Changing a nanobody's interface with an Smr domain protein

The target is an Smr domain-containing protein from a Poribacteria bacterium: MKVLDLHGVRHKEVSGLVENLIHSSKEPIFKIIVGNSNRMLELVSEVLVKHSFKYDYENWSNMGAIVAYKDIE

The starting binder is a nanobody: DVQLVESGGGLVQAGGSLRLSCAASGFTGSIAYSYWGRQAPGKGREWVSGISGSSGYTAYASSVKGRFTISRDNAKNTLYLQMNNLKPEDTALYYCVKLVRIYNPSTGPYDLIEYWGQGTQVTVSS

Predicted complex (target, then binder):
């Protein structure tokens, strides 16, 4: 499973990195490390929803990471 | 305790077909995502095909698209992979993976738990 680590990434760069991950990945499931930032998760979520991806937190003790996967109607 | 058990592997001639099954037991959560992977001797793991838990959206690796079909039977908690027009390069250990939302009243609404089967061998002779 491909992992995108957004620690230390500036908020203005986040959307582009997530777009690149979705576009370049051959598999429609990956992990994104968003850290403990509501703003980071918002930016990531906007891109995920645009491309018909859903996500779940990996676990409560690691809510700084999500698993995203393609899921369309 | 959740267990994933694959079956349906075997030896088959090139051009042949096999249907793999992945049966889940001890299952008490909802499925976020399920997929088949494979590992050929001396190679890394390769994602083959996946299906989403809610919509049932399917996706395939380019190497198998048009030849393989993923499906599921939710009533039986079983994932399938129909493999047609098999080639020697499809030779691998095929394994299923399920990402399951497991309710945990001690830690939160749920944990996302990754379950792996042990795999079933597919060998395609030329």
């Amino acid at each position: 499973m491909k992992v995108l680590d957004l620690h230390g990434v500036r908020h203005k760069e986040v959307s582009g990195l997530v777009e690149n991950l979705i576009h370049s990945s051959k598999e429609p499931i990956f992990k994104i490390i968003v850290g403990n930032s509501n703003r980071m998760l918002e930016l990531v979520s906007e891109v995920l929803v645009k491309h018909s991806f859903k996500y779940d937190y990996e676990n409560w003790s690691n809510m700084g990471a999500i698993v995203a996967y393609k899921d369309i109607e | 305790d959740v267990q994933l058990v694959e079956s349906g592997g075997g030896l088959v001639q090139a051009g042949g077909s096999l249907r793999l099954s992945c049966a889940a037991s001890g299952f008490t959560g909802s499925i976020a995502y399920s997929y088949w992977g494979r590992q050929a001797p001396g190679k890394g793991r390769e994602w083959v095909s996946g299906i989403s838990g809610s919509s049932g959206y399917t996706a395939y690796a380019s190497s198998v698209k048009g030849r393989f079909t993923i499906s599921r039977d939710n009533a039986k908690n079983t994932l399938y992979l129909q493999m047609n027009n098999l080639k020697p390069e499809d030779t691998a250990l095929y394994y299923c993976v399920k990402l399951v939302r497991i309710y945990n009243p001690s830690t939160g609404p749920y944990d996302l738990i990754e379950y792996w089967g042990q795999g079933t061998q597919v060998t395609v002779s030329s």

The site spans several target strands and neighbouring loops. Binder CDR1 covers target Ile29 and Tyr69, CDR2 gathers around target Asp71, and CDR3 runs along target Asp56 to Glu58. Framework Trp47 rests against target Glu27 and Pro28.

All structures and outcomes here come from computation, not from measurement. Numbering is sequential along each chain rather than by an antibody scheme, and residues are the binder's unless marked as the target's. Each step modifies the running best, initially the starting design.

1. With asparagine in place of Tyr33 and valine in place of Ser55, the design ranks far worse. In CDR1, Tyr33 covers target Ile29 and Tyr69, while in CDR2, Ser55 hydrogen-bonds to target Asp71 and the backbone of target Ile72. The variant cannot be placed reliably, but losing either the ring or the serine hydroxyl could explain the result.

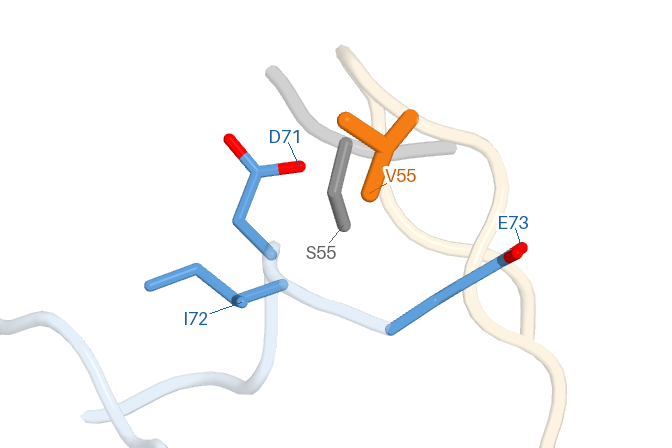
Valine in place of Ser55 near target Asp71, Ile72 and Glu73, with the old side chain gray, the new one orange and target residues blue. The close-ups each come from a single predicted structure, whose polar contacts are dashed; the description keeps to bonds found in a majority of the models.

2. Aspartate in place of Leu99 and alanine in place of Gly108, both in CDR3, make predicted binding far weaker. Leu99 lies against target Ile29, whereas Gly108 only grazes target Trp60. The new contacts are uncertain, though burying a charge beside isoleucine is plausibly costly.

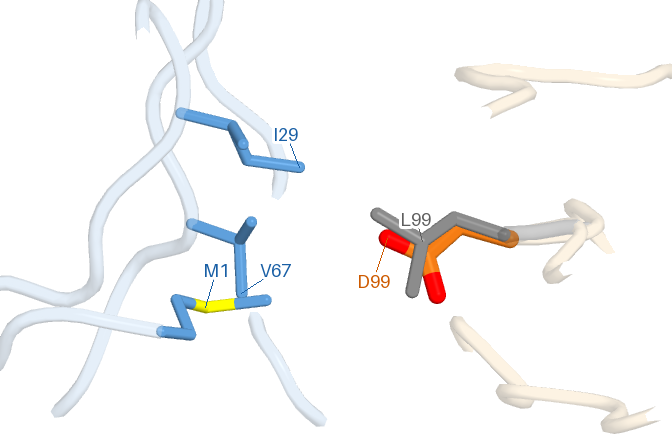
Aspartate in place of Leu99, overlaid on the earlier pose, with target Met1, Ile29 and Val67.

3. Threonine in place of Ser52 and arginine in place of Ser54 greatly reduce predicted binding. Both CDR2 serines hydrogen-bond to target Asp71, and Ser54 also reaches target Lys54. No dependable arrangement emerges for the variant. Larger side chains may crowd this loop, even when one offers aspartate an opposite charge.

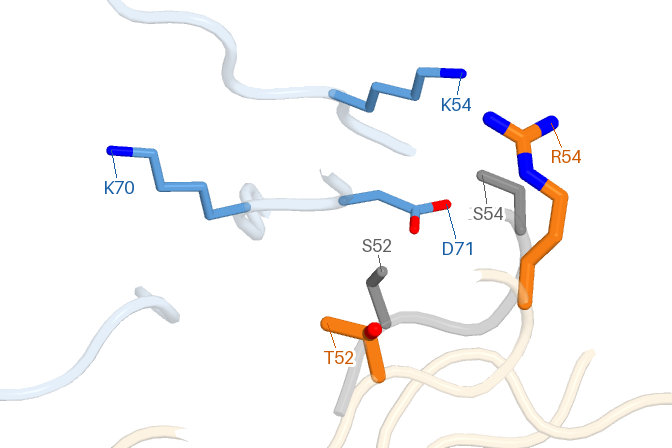
Threonine in place of Ser52 and arginine in place of Ser54, near target Lys54, Lys70 and Asp71.

4. With phenylalanine in place of Pro109 and alanine in place of Asp111, the design ranks better and becomes the running best. In CDR3, Pro109 has no stable partner, but the new ring meets target Tyr57 and Met63. Alanine touches the target only lightly and removes a negative charge from near target Glu58. Ile102 and Asn104 also engage target Trp60, although Arg101 and Tyr110 lose hydrogen bonds. Either added burial or reduced repulsion could be responsible.

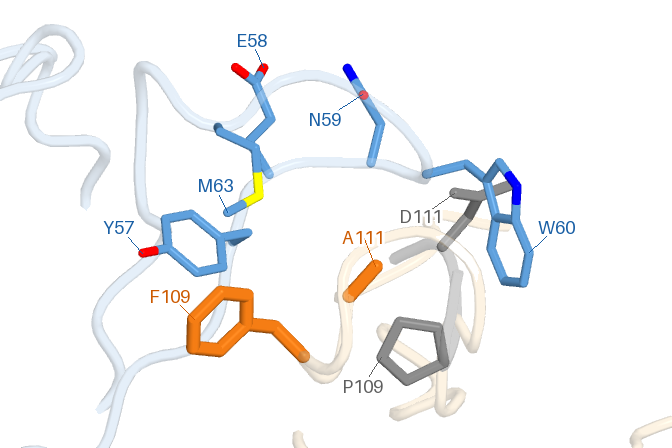
Phenylalanine in place of Pro109 and alanine in place of Asp111, near target Tyr57, Glu58, Trp60 and Met63.

5. Aspartate in place of Tyr57 and glutamine in place of Glu114 give much lower predicted affinity. The binder's CDR2 tyrosine lies across target Lys70 and Ile72. Aspartate keeps the latter contact and bonds to the backbone of target Glu73, but Ser54 and Ser55 lose their bonds to target Asp71. An added acid may unsettle this acidic neighbourhood. Position 114 stays at the fringe, near target Met1.

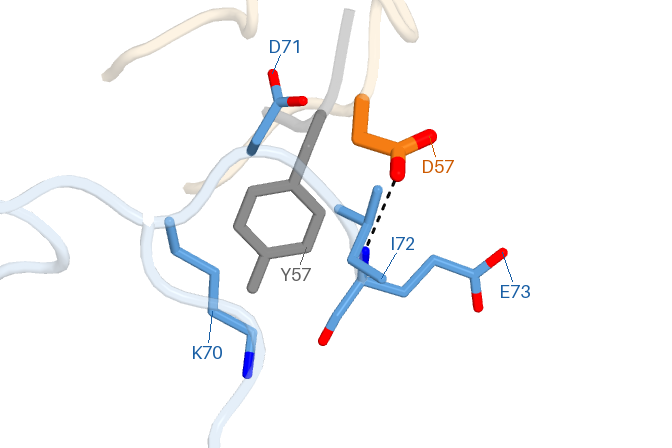
Aspartate in place of binder Tyr57, beside target Lys70 to Glu73.

6. Valine in place of Ala32, tryptophan in place of Pro105 and tyrosine in place of Ala111 are predicted to destabilize the complex greatly. Val32 still meets target Tyr69, and Tyr111 presses against target Asn59 and Trp60. However, Trp105 loses proline's contact with target Trp60, and the contacts that Ile102 and Asn104 gained there disappear. The added bulk may disturb how CDR3 fits around that ring.

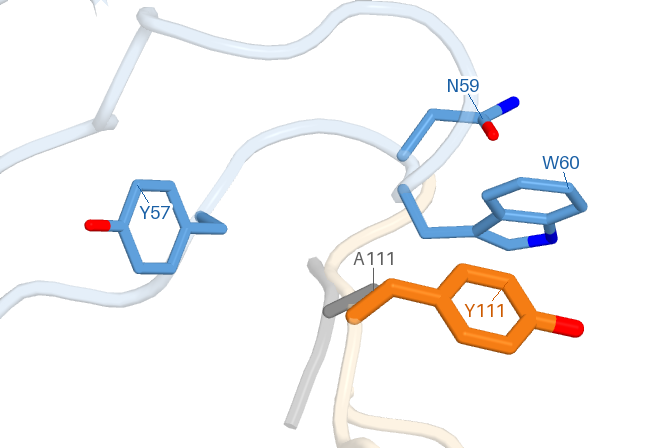
Tyrosine in place of Ala111, near target Tyr57, Asn59 and Trp60.

7. With phenylalanine in place of Tyr33 and valine in place of Arg101, predicted binding is far weaker. Phenylalanine retains a ring that could cover target Ile29 and Tyr69, but valine cannot reproduce arginine's salt bridge to target Asp56. That loss is the more obvious suspect, although the variant's placement is unreliable and the tyrosine hydroxyl may also matter.

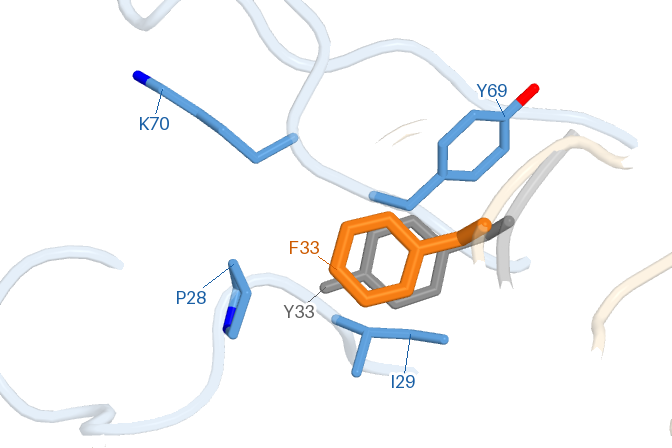
Phenylalanine in place of Tyr33, near target Pro28, Ile29 and Tyr69.

8. Alanine in place of Thr107 and proline in place of Ile113 improve predicted binding, and both changes are carried forward. Position 107 shifts from target Met63 to target Trp60, while position 113 leaves target Asn59 but stays against the tryptophan. The backbones of Ile102 and Phe109 now hydrogen-bond to target Trp60, though Asn104 loses its bond and Pro105 its contact there. Leu99 also reaches target Val67. Proline may stiffen CDR3 in a suitable shape, but its effect cannot be separated from alanine's.

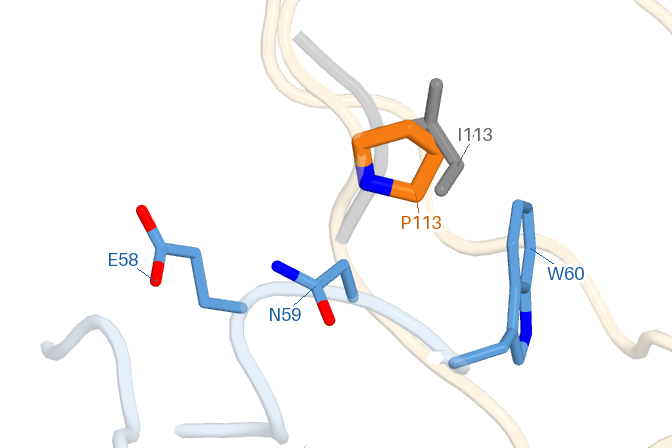
Proline in place of Ile113, near target Glu58, Asn59 and Trp60.

9. Valine in place of Ile102 and lysine in place of Phe109 leave predicted binding essentially unchanged, so the running best stands. Both positions keep their backbone bonds to target Trp60. Lysine still lies along target Met63, presumably using its hydrocarbon stem, but lacks the ring's contacts with target Tyr57 and Trp60. An aromatic side chain therefore seems dispensable at 109.

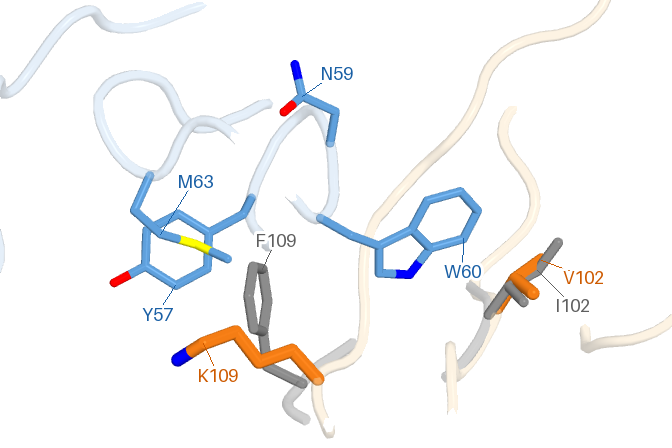
Valine in place of Ile102 and lysine in place of Phe109, near target Tyr57, Trp60 and Met63.

10. With glycine in place of Ser106 and methionine in place of Leu112, the design ranks about the same, and neither change is kept. Position 106 has no lasting contact in either form. Methionine, like leucine, covers target Asp56 and Tyr69 and pairs its backbone with that of target Tyr57. It also reaches target Val67, without evident benefit. Either aliphatic side chain appears to fit.

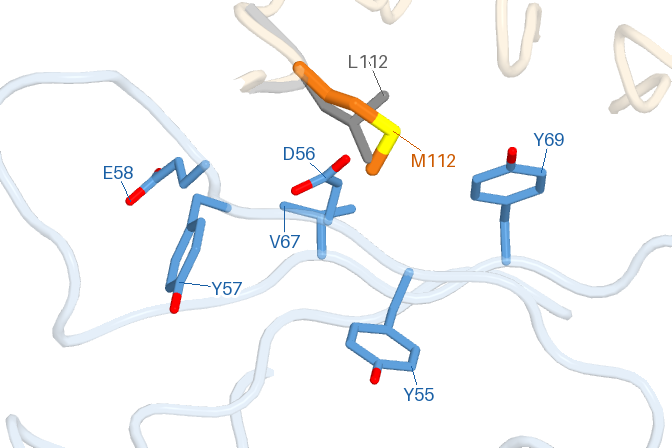
Methionine in place of Leu112, near target Asp56, Tyr57, Val67 and Tyr69.

11. Phenylalanine in place of Asn104, tyrosine in place of Phe109 and serine in place of Tyr110 lower predicted affinity. Position 104 stays against target Trp60, Tyr109 bonds to that residue's backbone, and Ser110 turns a glancing contact with target Asp56 into a hydrogen bond. Yet Ile102 lets go of target Trp60, and positions 109 and 111 no longer rest on target Tyr57. The new polar contacts apparently do not repay these losses.

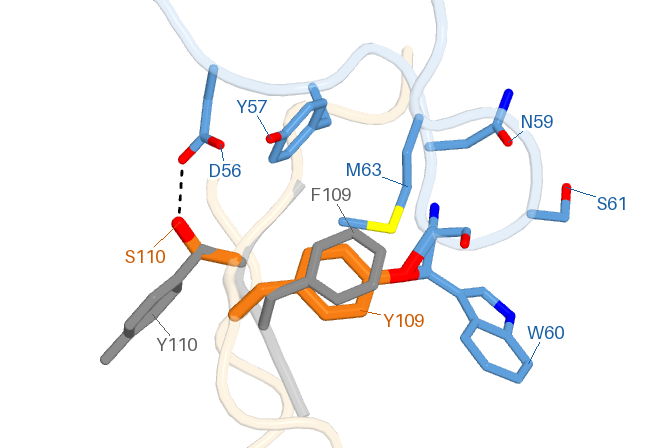
Tyrosine in place of Phe109 and serine in place of Tyr110, near target Asp56, Tyr57, Trp60 and Met63.

12. With alanine in place of Tyr33, aspartate in place of Tyr35 and glutamine in place of Gly56, the design ranks far worse. Both tyrosines contact target Ile29, and Tyr33 also meets target Tyr69, while Gly56 has no regular partner. The variant's position is uncertain, but stripping the rings from a hydrophobic patch and adding a charge is a likely cause.

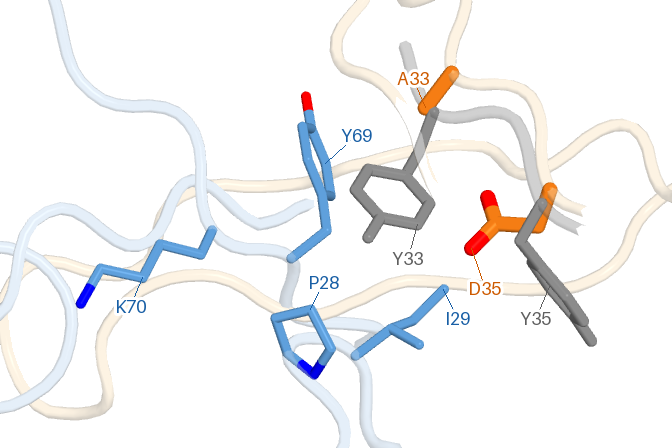
Alanine in place of Tyr33 and aspartate in place of Tyr35, overlaid on the earlier pose, with target Ile29 and Tyr69.

13. Glutamate in place of Ser30, alanine in place of Ser52 and alanine in place of Ile102 make predicted binding stronger, giving a new running best. Position 30 forms no consistent contact before or after. Ala52 stays against target Asp71 without serine's hydrogen bond, and Ala102 keeps both its backbone bond and its contact with target Trp60. Leu112 gains contact with target Val67. The serine hydroxyl and isoleucine's bulk thus seem unnecessary, but the contacts do not clearly explain the gain.

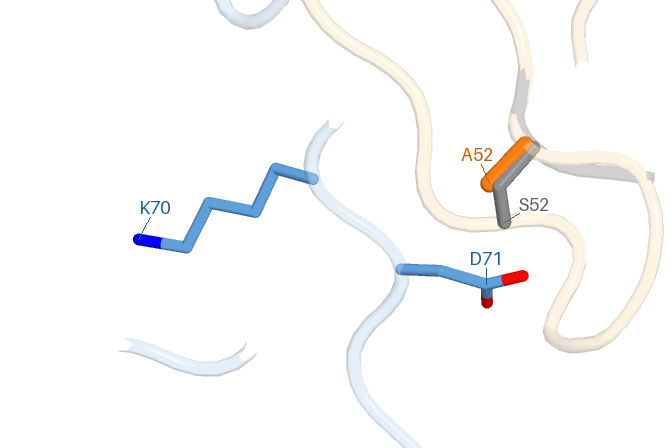
Alanine in place of Ser52, near target Lys70 and Asp71.

14. With isoleucine in place of Ala32 and tyrosine in place of Phe109, predicted binding is reduced. Tyr109 keeps the ring's contacts and adds hydrogen bonds to the target backbone at Asn59, Trp60 and Asn62. Ile32 still touches target Tyr69, but Tyr33 slides away from it toward target Glu27 and Pro28. Tyr35 also leaves target Ile29, and Ala52 leaves target Asp71. The larger residue at 32 may displace its neighbours, though Tyr109 could share the cost.

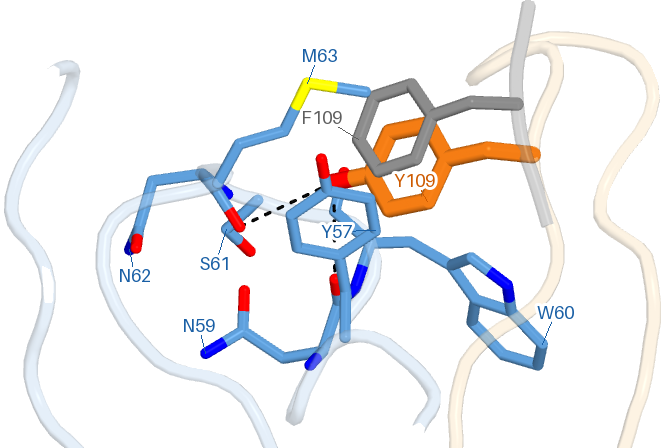
Tyrosine in place of Phe109, near target Tyr57 and the target loop from Asn59 to Met63.

15. Arginine in place of Ala52 and glutamate in place of Tyr57 are predicted to destabilize the complex severely. Arginine trades alanine's contact with target Asp71 for target Pro28 and the backbone of target Lys70. Glutamate loses tyrosine's hold on target Lys70 and Ile72, and CDR1 gives up contacts with target Ile29 and Tyr69. Crowding at 52 and the missing ring may together shift the binder.

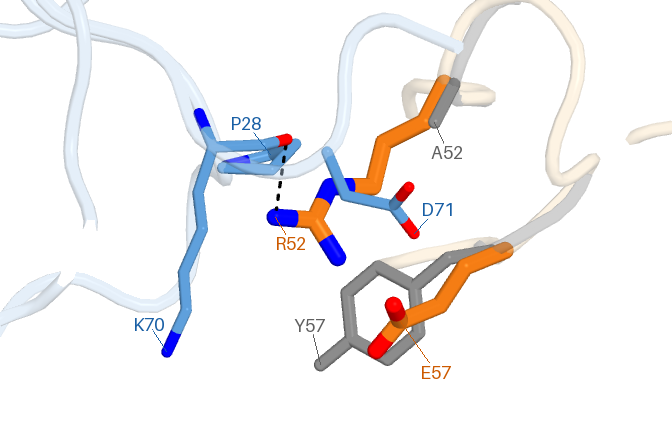
Arginine in place of Ala52 and glutamate in place of binder Tyr57, with the old binder overlaid on the new pose, near target Pro28, Lys70 and Asp71.

16. With phenylalanine in place of both Leu99 and Leu112, predicted affinity is much lower. Position 99 abandons target Ile29 and Val67 for target Met1. Phe112 keeps leucine's partners and extends to target Ile29, which Tyr35 no longer touches, while Ser54 loses its bonds to target Asp71 and Glu73. The paired rings are probably too large for the space the leucines fill.

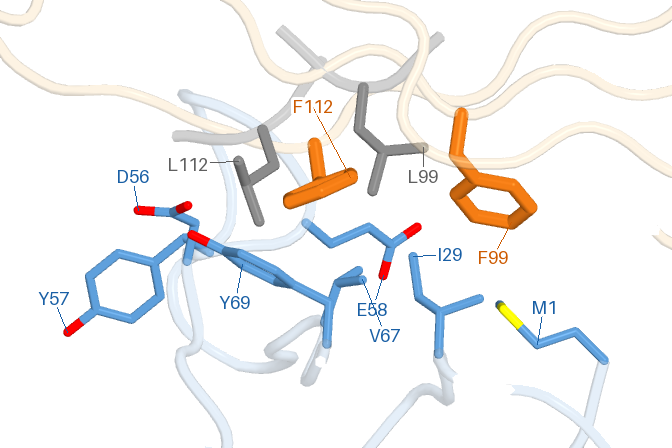
Phenylalanine in place of Leu99 and Leu112, near target Met1, Ile29, Val67 and Tyr69.

The best design overall comes from step 13 and ranks far better than the start. It carries Phe109 and Ala111 from step 4, Ala107 and Pro113 from step 8, and Glu30, Ala52 and Ala102 from step 13.

Its sequence is: DVQLVESGGGLVQAGGSLRLSCAASGFTGEIAYSYWGRQAPGKGREWVSGIAGSSGYTAYASSVKGRFTISRDNAKNTLYLQMNNLKPEDTALYYCVKLVRAYNPSAGFYALPEYWGQGTQVTVSS

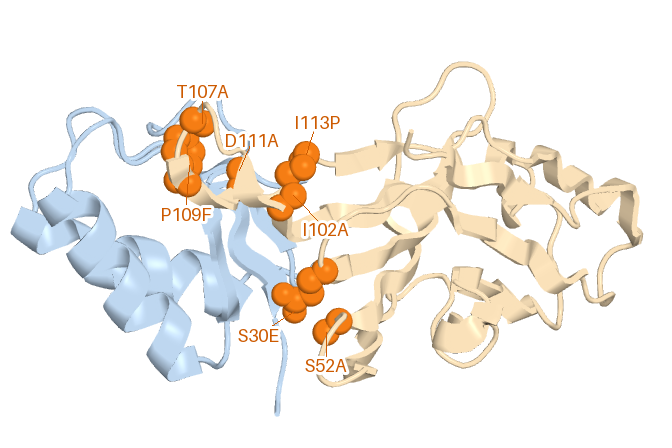
The final complex, with the target pale blue, the binder pale orange and side chains that differ from the start as orange spheres.

Because every step combines changes, preferences at single positions remain inferences. Over the hydrophobic patch of target Ile29, Val67 and Tyr69, the predictions favor tyrosines at 33 and 35, a small alanine at 32, leucine at 99, and leucine or methionine at 112. Alongside, they favor keeping Arg101 paired with target Asp56.

Around target Asp71, they favor a small residue at 52, hydrogen-bonding serines at 54 and 55, and binder Tyr57 across target Lys70 and Ile72. Around target Trp60, they favor a close-fitting CDR3, with alanines at 102, 107 and 111, proline at 113, and backbone bonds from 102 and 109. Phenylalanine at 109 reaches target Met63, and lysine appears able to substitute.

The predictions argue against acids at 35, 57 and 99, extra bulk at 32, 52 and 54, and paired rings at 99 and 112. They also disfavor gaining hydrogen bonds at the expense of established nonpolar contacts.